Target, the copper-sensing transcriptional repressor CsoR from Eubacteriales: MNSDKQKALQTLKTCRGQVEAIIKMLEDERYCIDISNQIIAAQGLLKKANKLILTQHMHHCLKEAASNEVERDVKIEEVVGIVNKLIDK

Starting design, a 70-residue minibinder: NEEEEEEKKKLKEEIFNKILFLLSKLKNVLEAEADISGDEEESEEEKELEKEEKEIASEIMFLLKKLIDL

This is the structural model for those sequences.
């Protein structure tokens, strides 16, 4: 696994640990707002991991588009679609 | 003509390389965001990183549109 994917993987593993902690908070009947805040933090980790994965994919697609004219336009449109998702979210 | 086509190829290559550089910069910003703990997720540092993320993404979009128009 290359170093770019290692950061995304580590972020997902951290998110897994937070979800397990949230389950325990719910089982312990902790205050619901505290549980909700931890859920929101876990959602943030999933977003960060997804952005890392998509950014690596865009880099790969654009390198292929620069060196392979056969699929160039398809790869460029895929990158445009991913960038639009990053700007909106 | 062939001179204009060669200049367009060179310009396209320069834009591709700039977008690749910006994607590497974006990766660094996203990694910094991922390192921020839950206590700091509403911090001014996190908000500045998110602003930088969106600015880089917008610049990438501008360059992609320029590349498409060539």
């Amino acid at each position: 696994m290359n170093s770019d994917k290692q950061k995304a993987l580590q972020t997902l593993k951290t998110c897994r640990g937070q979800v397990e902690a949230i389950i325990k908070m719910l089982e312990d009947e902790r205050y619901c707002i505290d549980i909700s805040n931890q859920i929101i933090a876990a959602q943030g980790l999933l977003k960060k991991a997804n952005k890392l994965i998509l950014t690596q994919h865009m880099h790969h697609c654009l390198k292929e588009a620069a060196s392979n004219e056969v699929e160039r336009d398809v790869k460029i449109e895929e990158v445009v679609g991913i960038v639009n998702k990053l700007i909106d979210k | 003509n062939e001179e204009e086509e060669e200049e367009k190829k060179k310009l396209k290559e320069e834009i591709f390389n700039k977008i690749l550089f910006l994607l590497s910069k974006l990766k660094n910003v996203l990694e910094a965001e991922a390192d921020i703990s839950g206590d700091e997720e509403e911090s001014e540092e996190e908000k500045e990183l998110e602003k930088e993320e969106k600015e880089i993404a917008s610049e990438i979009m501008f360059l992609l549109k320029k590349l498409i128009d060539l």

The site on CsoR is helical, with a nonpolar stretch (M58, L62, I76, V79, V80, V83, L86, I87) and basic residues including K7, K48 and K51. The binder meets it with two helices joined by a loop. All structures and outcomes here are computed predictions, not laboratory measurements. Each variant is made from and compared with the working design, the best so far, and "position" always refers to the binder.

The first variant changes K to E at position 27, D to S at position 35 and E to R at position 46. The original residues form salt bridges with target D4, K7 and K48, respectively. The prediction is that binding goes down. No reliable pose emerges, possibly because both charge reversals turn attraction into repulsion, though no change is tested alone.

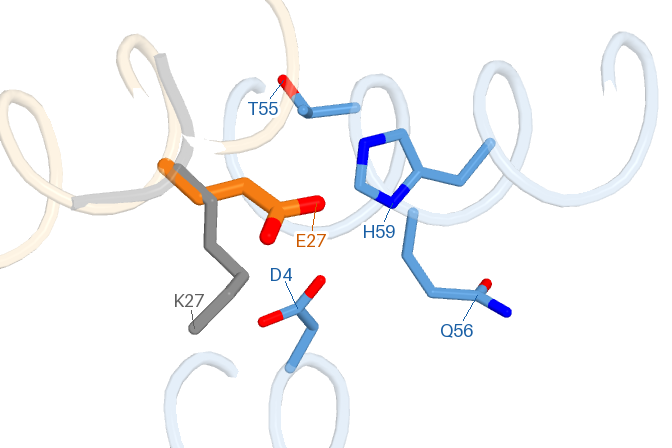
K to E at position 27 near target D4, T55, Q56 and H59, with the old side chain gray, the new one orange and target residues blue. In every panel, a dashed line is a polar contact in that particular model; the text counts only contacts that most of the models share.

The next variant changes D to Q at loop position 39, which has no stable contact, and A to L at position 57 in helix 2, which grazes target V83 and I87. The complex is predicted to be far tighter, and this becomes the working design. Q39 only brushes target A41, while L57 rests against target L86 and I87. Leucine plausibly fills nonpolar space that alanine leaves open, but the changes are not separated.

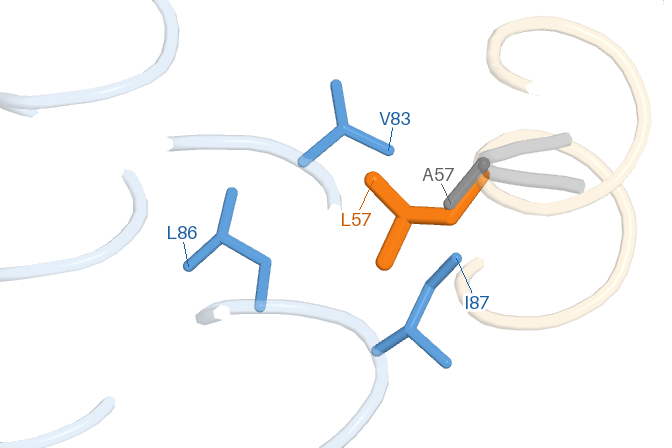
A to L at position 57, with target V83, L86 and I87.

Another variant combines K to L at position 27, Q to T at position 39 and L to I at position 64. K27 touches target Q56, Q39 brushes target A41, and L64 lies against target V79 and V80. Introduced together, the changes are a large setback for predicted binding. L27 meets target T55, Q56 and H59, T39 has no lasting partner, and I64 only skims target V79, V80 and V83. Looser packing at position 64 may contribute.

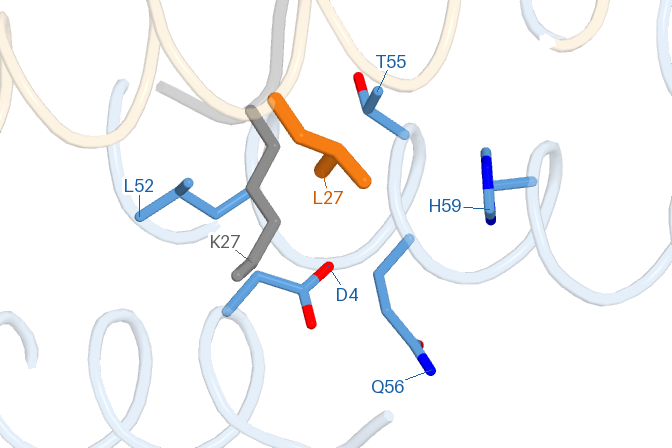
K to L at position 27, with target T55, Q56 and H59.

K to I at position 27 alone replaces the helix 1 lysine beside target Q56. After this change, the binder is expected to bind tighter, and I27 is carried forward. It contacts target T55, Q56 and H59, while binder L30 also reaches target T55. A compact nonpolar side chain seems to cover this patch better than a flexible, charged one.

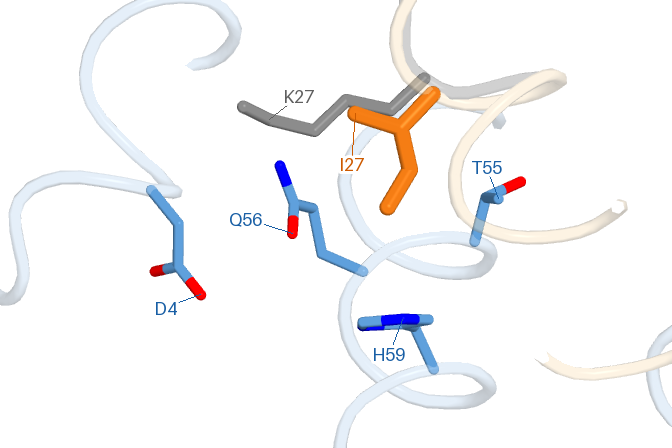
K to I at position 27, with target T55, Q56 and H59.

Next come L to Y at position 23, E to Q at position 53 and M to I at position 61. L23 contacts target M58 and H59, E53 pairs with target K51, and M61 spans target V83, N84 and I87. Should these be adopted, the target is predicted to be held far more weakly. Y23 trades target M58 for T55, Q53 replaces the salt bridge with a hydrogen bond, and I61 retains only target V83. Any of these could be costly.

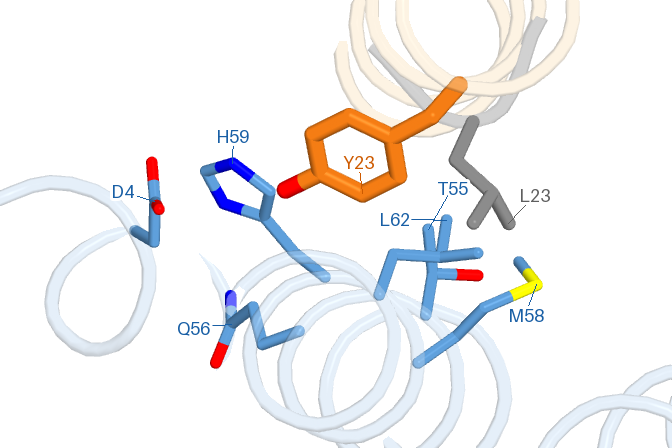
L to Y at position 23, with target T55, M58 and H59.

L to Y at position 23 recurs with E to Q at position 33 and E to G at position 40. L23 touches target M58 and H59, E33 pairs with target K48, and E40 contacts target N37 and Q38. The computed call is that binding falls sharply. Y23 hydrogen-bonds to target H59 but again leaves M58, Q33 makes only a backbone hydrogen bond with target K48, and G40 disengages. Tyrosine may be too bulky here, though it is not isolated.

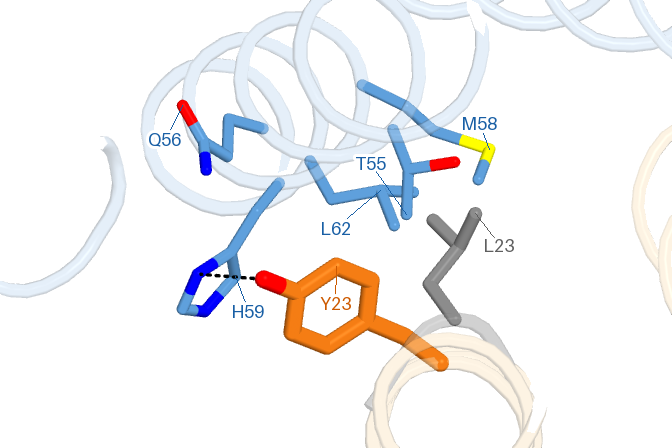
L to Y at position 23, with target M58, H59 and L62.

A helix 1 variant changes E to S at position 13, I to T at position 27 and E to R at position 31. E13 pairs with target R72, I27 covers target T55, Q56 and H59, and E31 touches target K7. The modelled complex is much weaker. S13 loses contact, T27 only grazes the target, and R31 hydrogen-bonds to the backbone of target S3 while staying beside K7. Lost packing and less favorable charges probably add up.

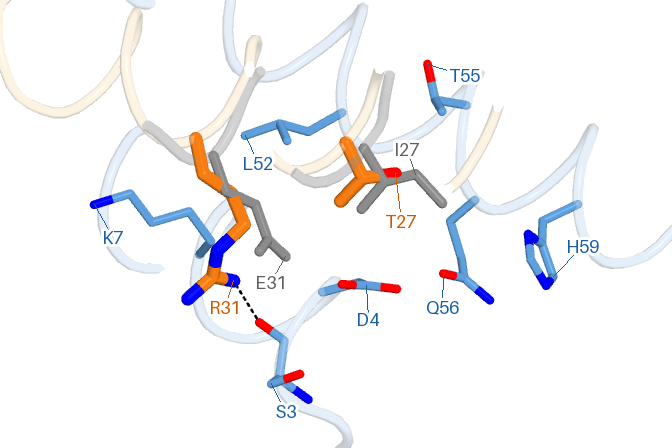
I to T at position 27 and E to R at position 31, with target S3, K7, T55 and H59.

F to H at position 16 alters the helix 1 ring that lies against target L62, A65, A66 and R72. In this binder, the change is a major setback for predicted binding. The variant cannot be placed with confidence, so its contacts are unknown. A polar ring may suit this largely nonpolar patch poorly.

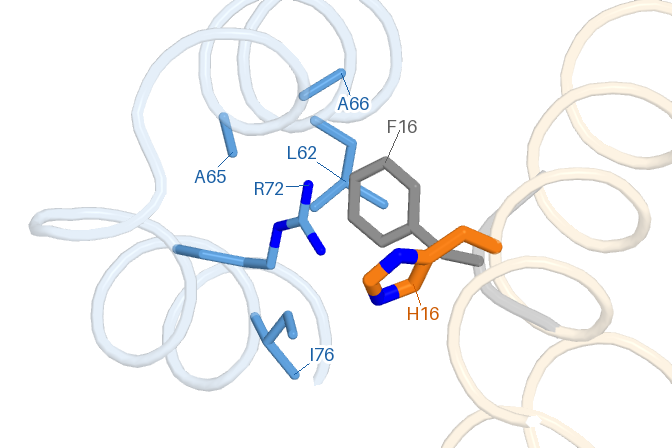
F to H at position 16, laid onto the earlier pose, with target L62, A65, A66 and R72.

L to I at position 26 moves the branch point of a side chain touching target T55. After the change, the binder is predicted to bind more loosely. I26 still touches target T55, and the contacts do not explain the decline.

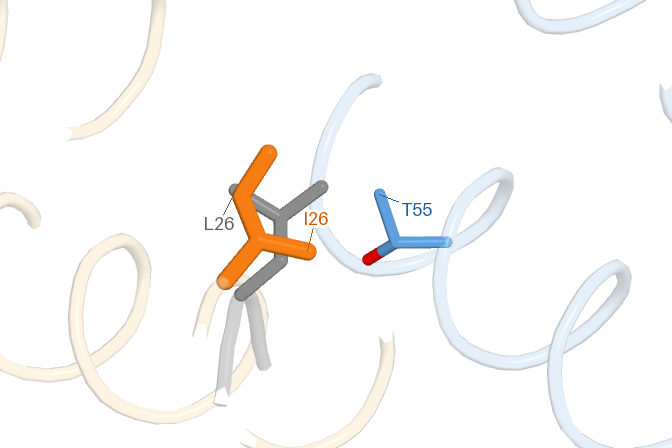
L to I at position 26, with target T55.

F to V at position 16 removes the ring from target L62, A65, A66 and R72. Should it be adopted, the target is expected to be held about equally tightly, so the working design keeps F16. V16 reaches only target L62, but binder I19 and L20 gain contacts with target L62 and H59, respectively. These neighbors may compensate for the smaller nonpolar residue.

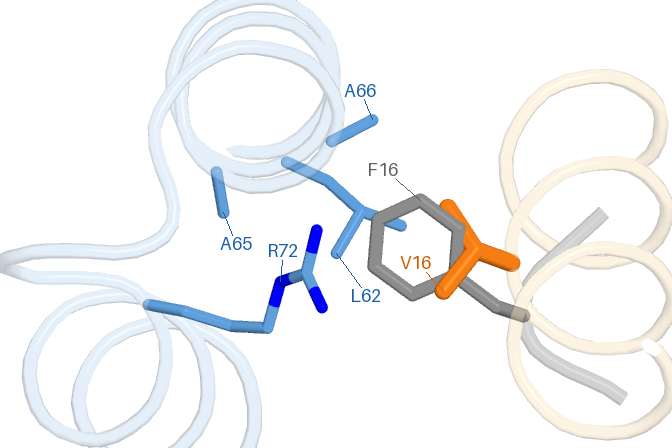
F to V at position 16, with target L62, A65, A66 and R72.

Another variant changes L to A at position 23, E to D at position 31 and L to S at position 64. L23 contacts target M58 and H59, E31 target K7, and L64 target V79, V80 and V83. The prediction is that binding drops steeply. D31 keeps its partner, but A23 loses target M58 and S64 scarcely reaches the surface. Shrinking both leucines probably leaves nonpolar gaps.

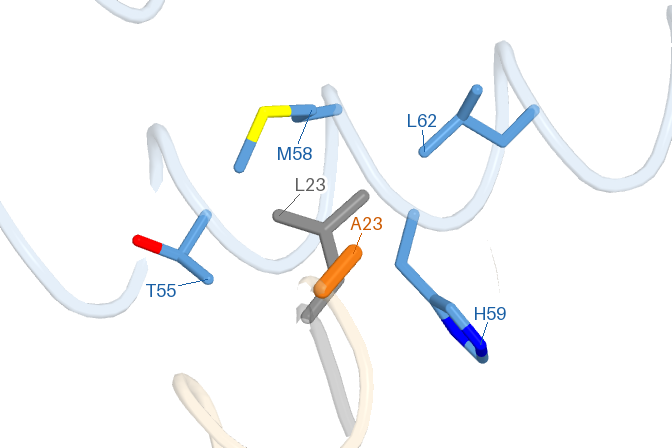
L to A at position 23, with target M58 and H59.

E to R at position 31 is combined with E to L at position 40 and L to V at position 64. E31 touches target K7, E40 target N37 and Q38, and L64 target V79, V80 and V83. The complex is computed to be far less tight. The binder shifts, with R31 pairing with target D4, L40 meeting target A41 and V64 keeping only target V80. Binder F16 also leaves target L62 and A66, so the cause is hard to localize.

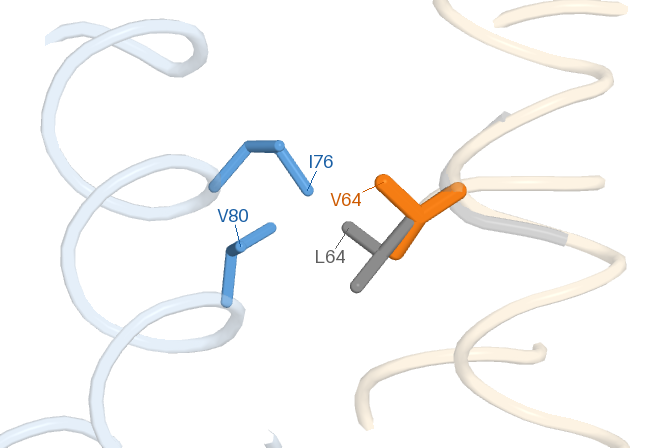
L to V at position 64, with the old binder laid onto the new pose beside target I76 and V80.

E to Q at position 33 alone neutralizes a helix 1 residue salt-bridged to target K48. Introduced here, it is a setback for predicted binding. Q33 still touches that lysine, but the bridge disappears, as does the one from binder E50. Since glutamine is similar in size, charge is probably what matters.

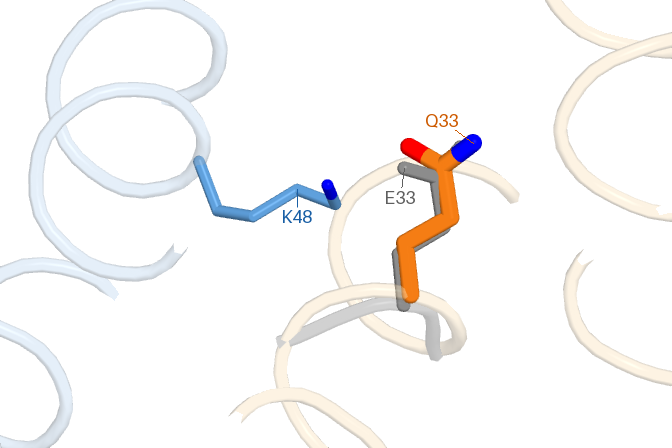
E to Q at position 33, with target K48.

L to H at position 20 replaces a helix 1 contact with target L62 and K63. After this change, looser binding is expected. H20 instead lies against target H59 and hydrogen-bonds to it, which apparently does not repay the lost nonpolar contact.

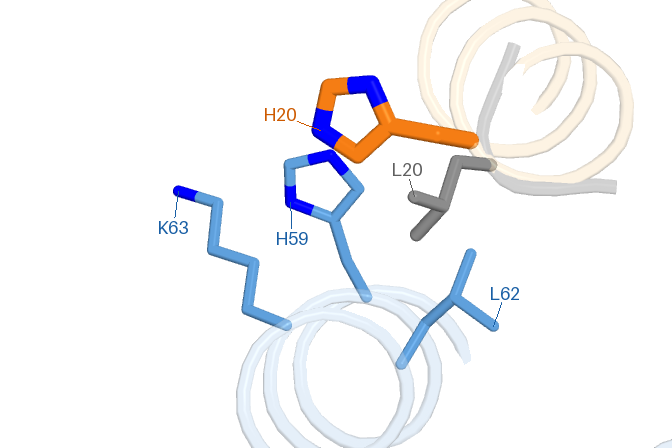
L to H at position 20, with target H59, L62 and K63.

The next variant changes F to M at position 16, L to V at position 23 and E to R at position 31. F16 covers target L62, A65, A66 and R72, L23 touches target M58 and H59, and E31 touches target K7. Were these adopted, the predicted hold would be much weaker. In a shifted pose, M16 keeps only target R72, V23 only target M58, and R31 pairs with target D4. That pairing accompanies both shifts so far and may draw the binder out of register.

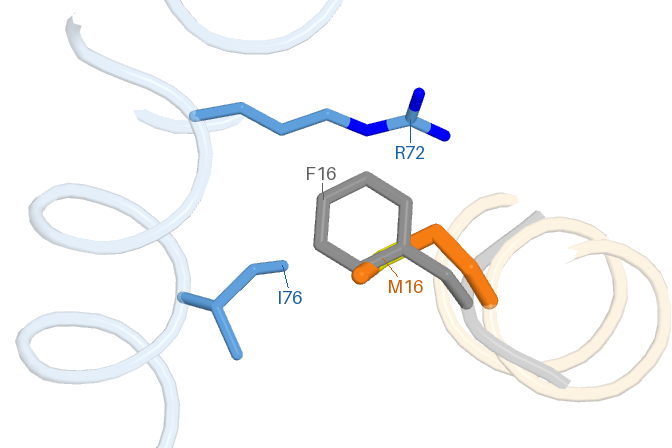
F to M at position 16, with the old binder laid onto the new pose beside target R72 and I76.

L to V at position 23 now joins two loop changes, S to A at position 37 and E to F at position 40. L23 contacts target M58 and H59, S37 target K48, and E40 target N37 and Q38. The computed call is that binding rises, and all three enter the working design. V23 adds target L62, A37 stays against target K48, and F40 lies on target N37 and I40. The ring may give the loop a nonpolar anchor, although credit belongs to the set.

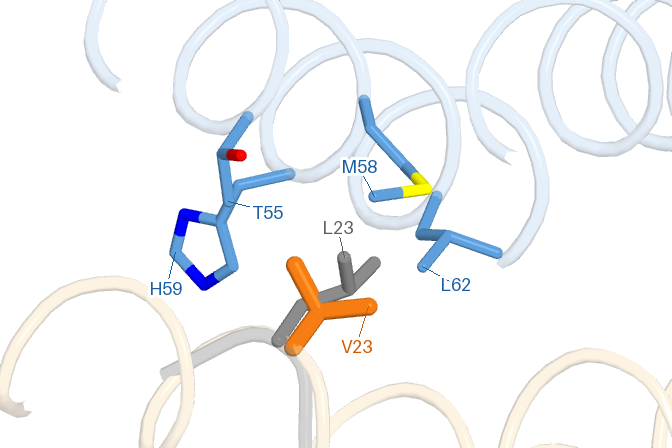
L to V at position 23, with target M58, H59 and L62.

A further variant changes L to M at position 20, L to Q at position 30 and E to H at position 31. L20 touches target L62, L30 target K51, L52 and T55, and E31 target K7. The modelled complex binds less tightly. M20 keeps its partner, Q30 hydrogen-bonds to target T55 but leaves L52, and H31 adds a hydrogen bond to target D4. These bonds may not offset losing a leucine and a negative charge.

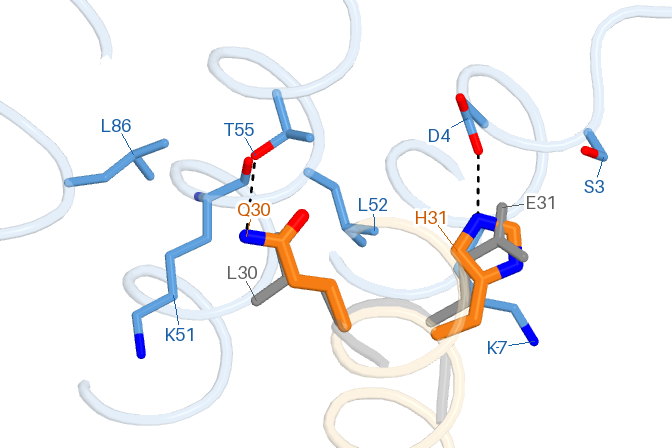
L to Q at position 30 and E to H at position 31, with target D4, K7, L52 and T55.

E to H at position 31 is paired with I to R at position 68, replacing residues that touch target K7 and I76, respectively. Together they set predicted binding back. H31 contacts target K7 and L52, while R68 forms a salt bridge with target E77. The cost could lie in losing either the acid near target K7 or the contact with target I76.

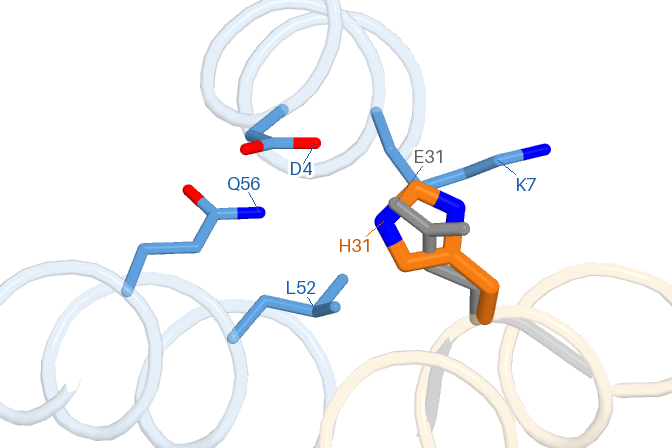
E to H at position 31, with target K7 and L52.

I to R at position 68 alone replaces the helix 2 contact with target I76. After this change, the binder is predicted to bind about as before, and I68 stays. R68 again pairs with target E77 while binder L67 takes over target I76, apparently an even trade. This points to position 31 as the likely liability in the preceding variant.

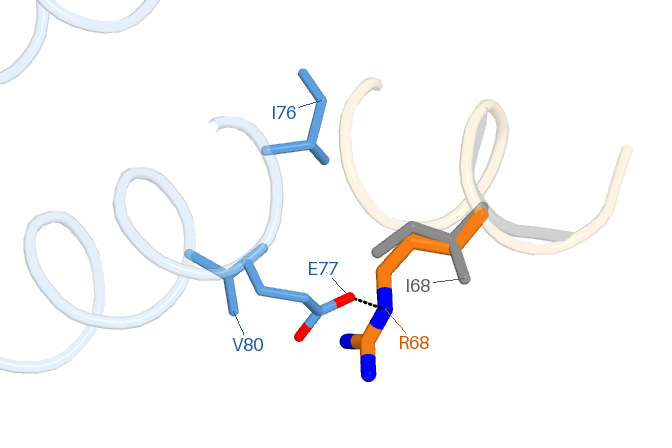
I to R at position 68, with target I76, E77 and V80.

The best design overall carries V23, I27, A37, Q39, F40 and L57. Its interface is modelled with confidence, and it is predicted to bind far better than the starting design.

Final design: NEEEEEEKKKLKEEIFNKILFLVSKLINVLEAEADIAGQFEESEEEKELEKEEKEILSEIMFLLKKLIDL

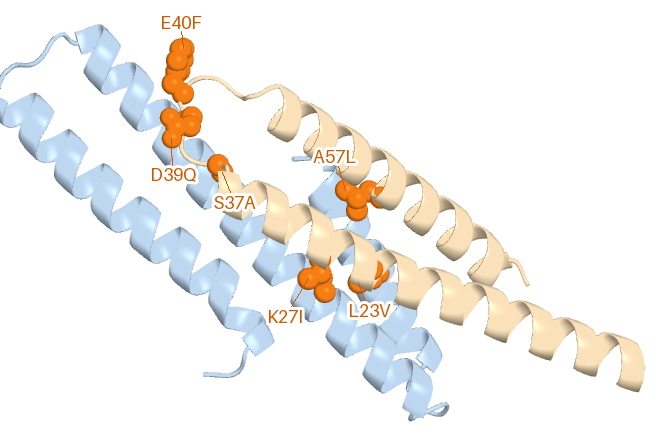
The final complex, with the target pale blue, the binder pale orange and side chains that differ from the start as orange spheres.

Against CsoR, the predictions favor a closely fitted nonpolar face. On helix 1, positions 16, 19, 20 and 23 gather around target L62, and L26, I27 and L30 around target T55. Position 16 accepts phenylalanine or valine, and isoleucine at position 27 is the only gain shown in isolation. On helix 2, L57, M61, L64 and I68 cover the target from I76 to I87, with arginine tolerated at position 68. L57 and the loop's F40 each belong to a favorable combination.

The predictions also favor acids facing the target's lysines: positions 31 and 35 at K7, 33, 46 and 50 at K48, and 53 at K51. They disfavor histidine at position 16 or 20, isoleucine at 26 and glutamine at 33. Combined changes argue, less firmly, against tyrosine or alanine at 23, arginine or histidine at 31, and replacing the leucine at 64.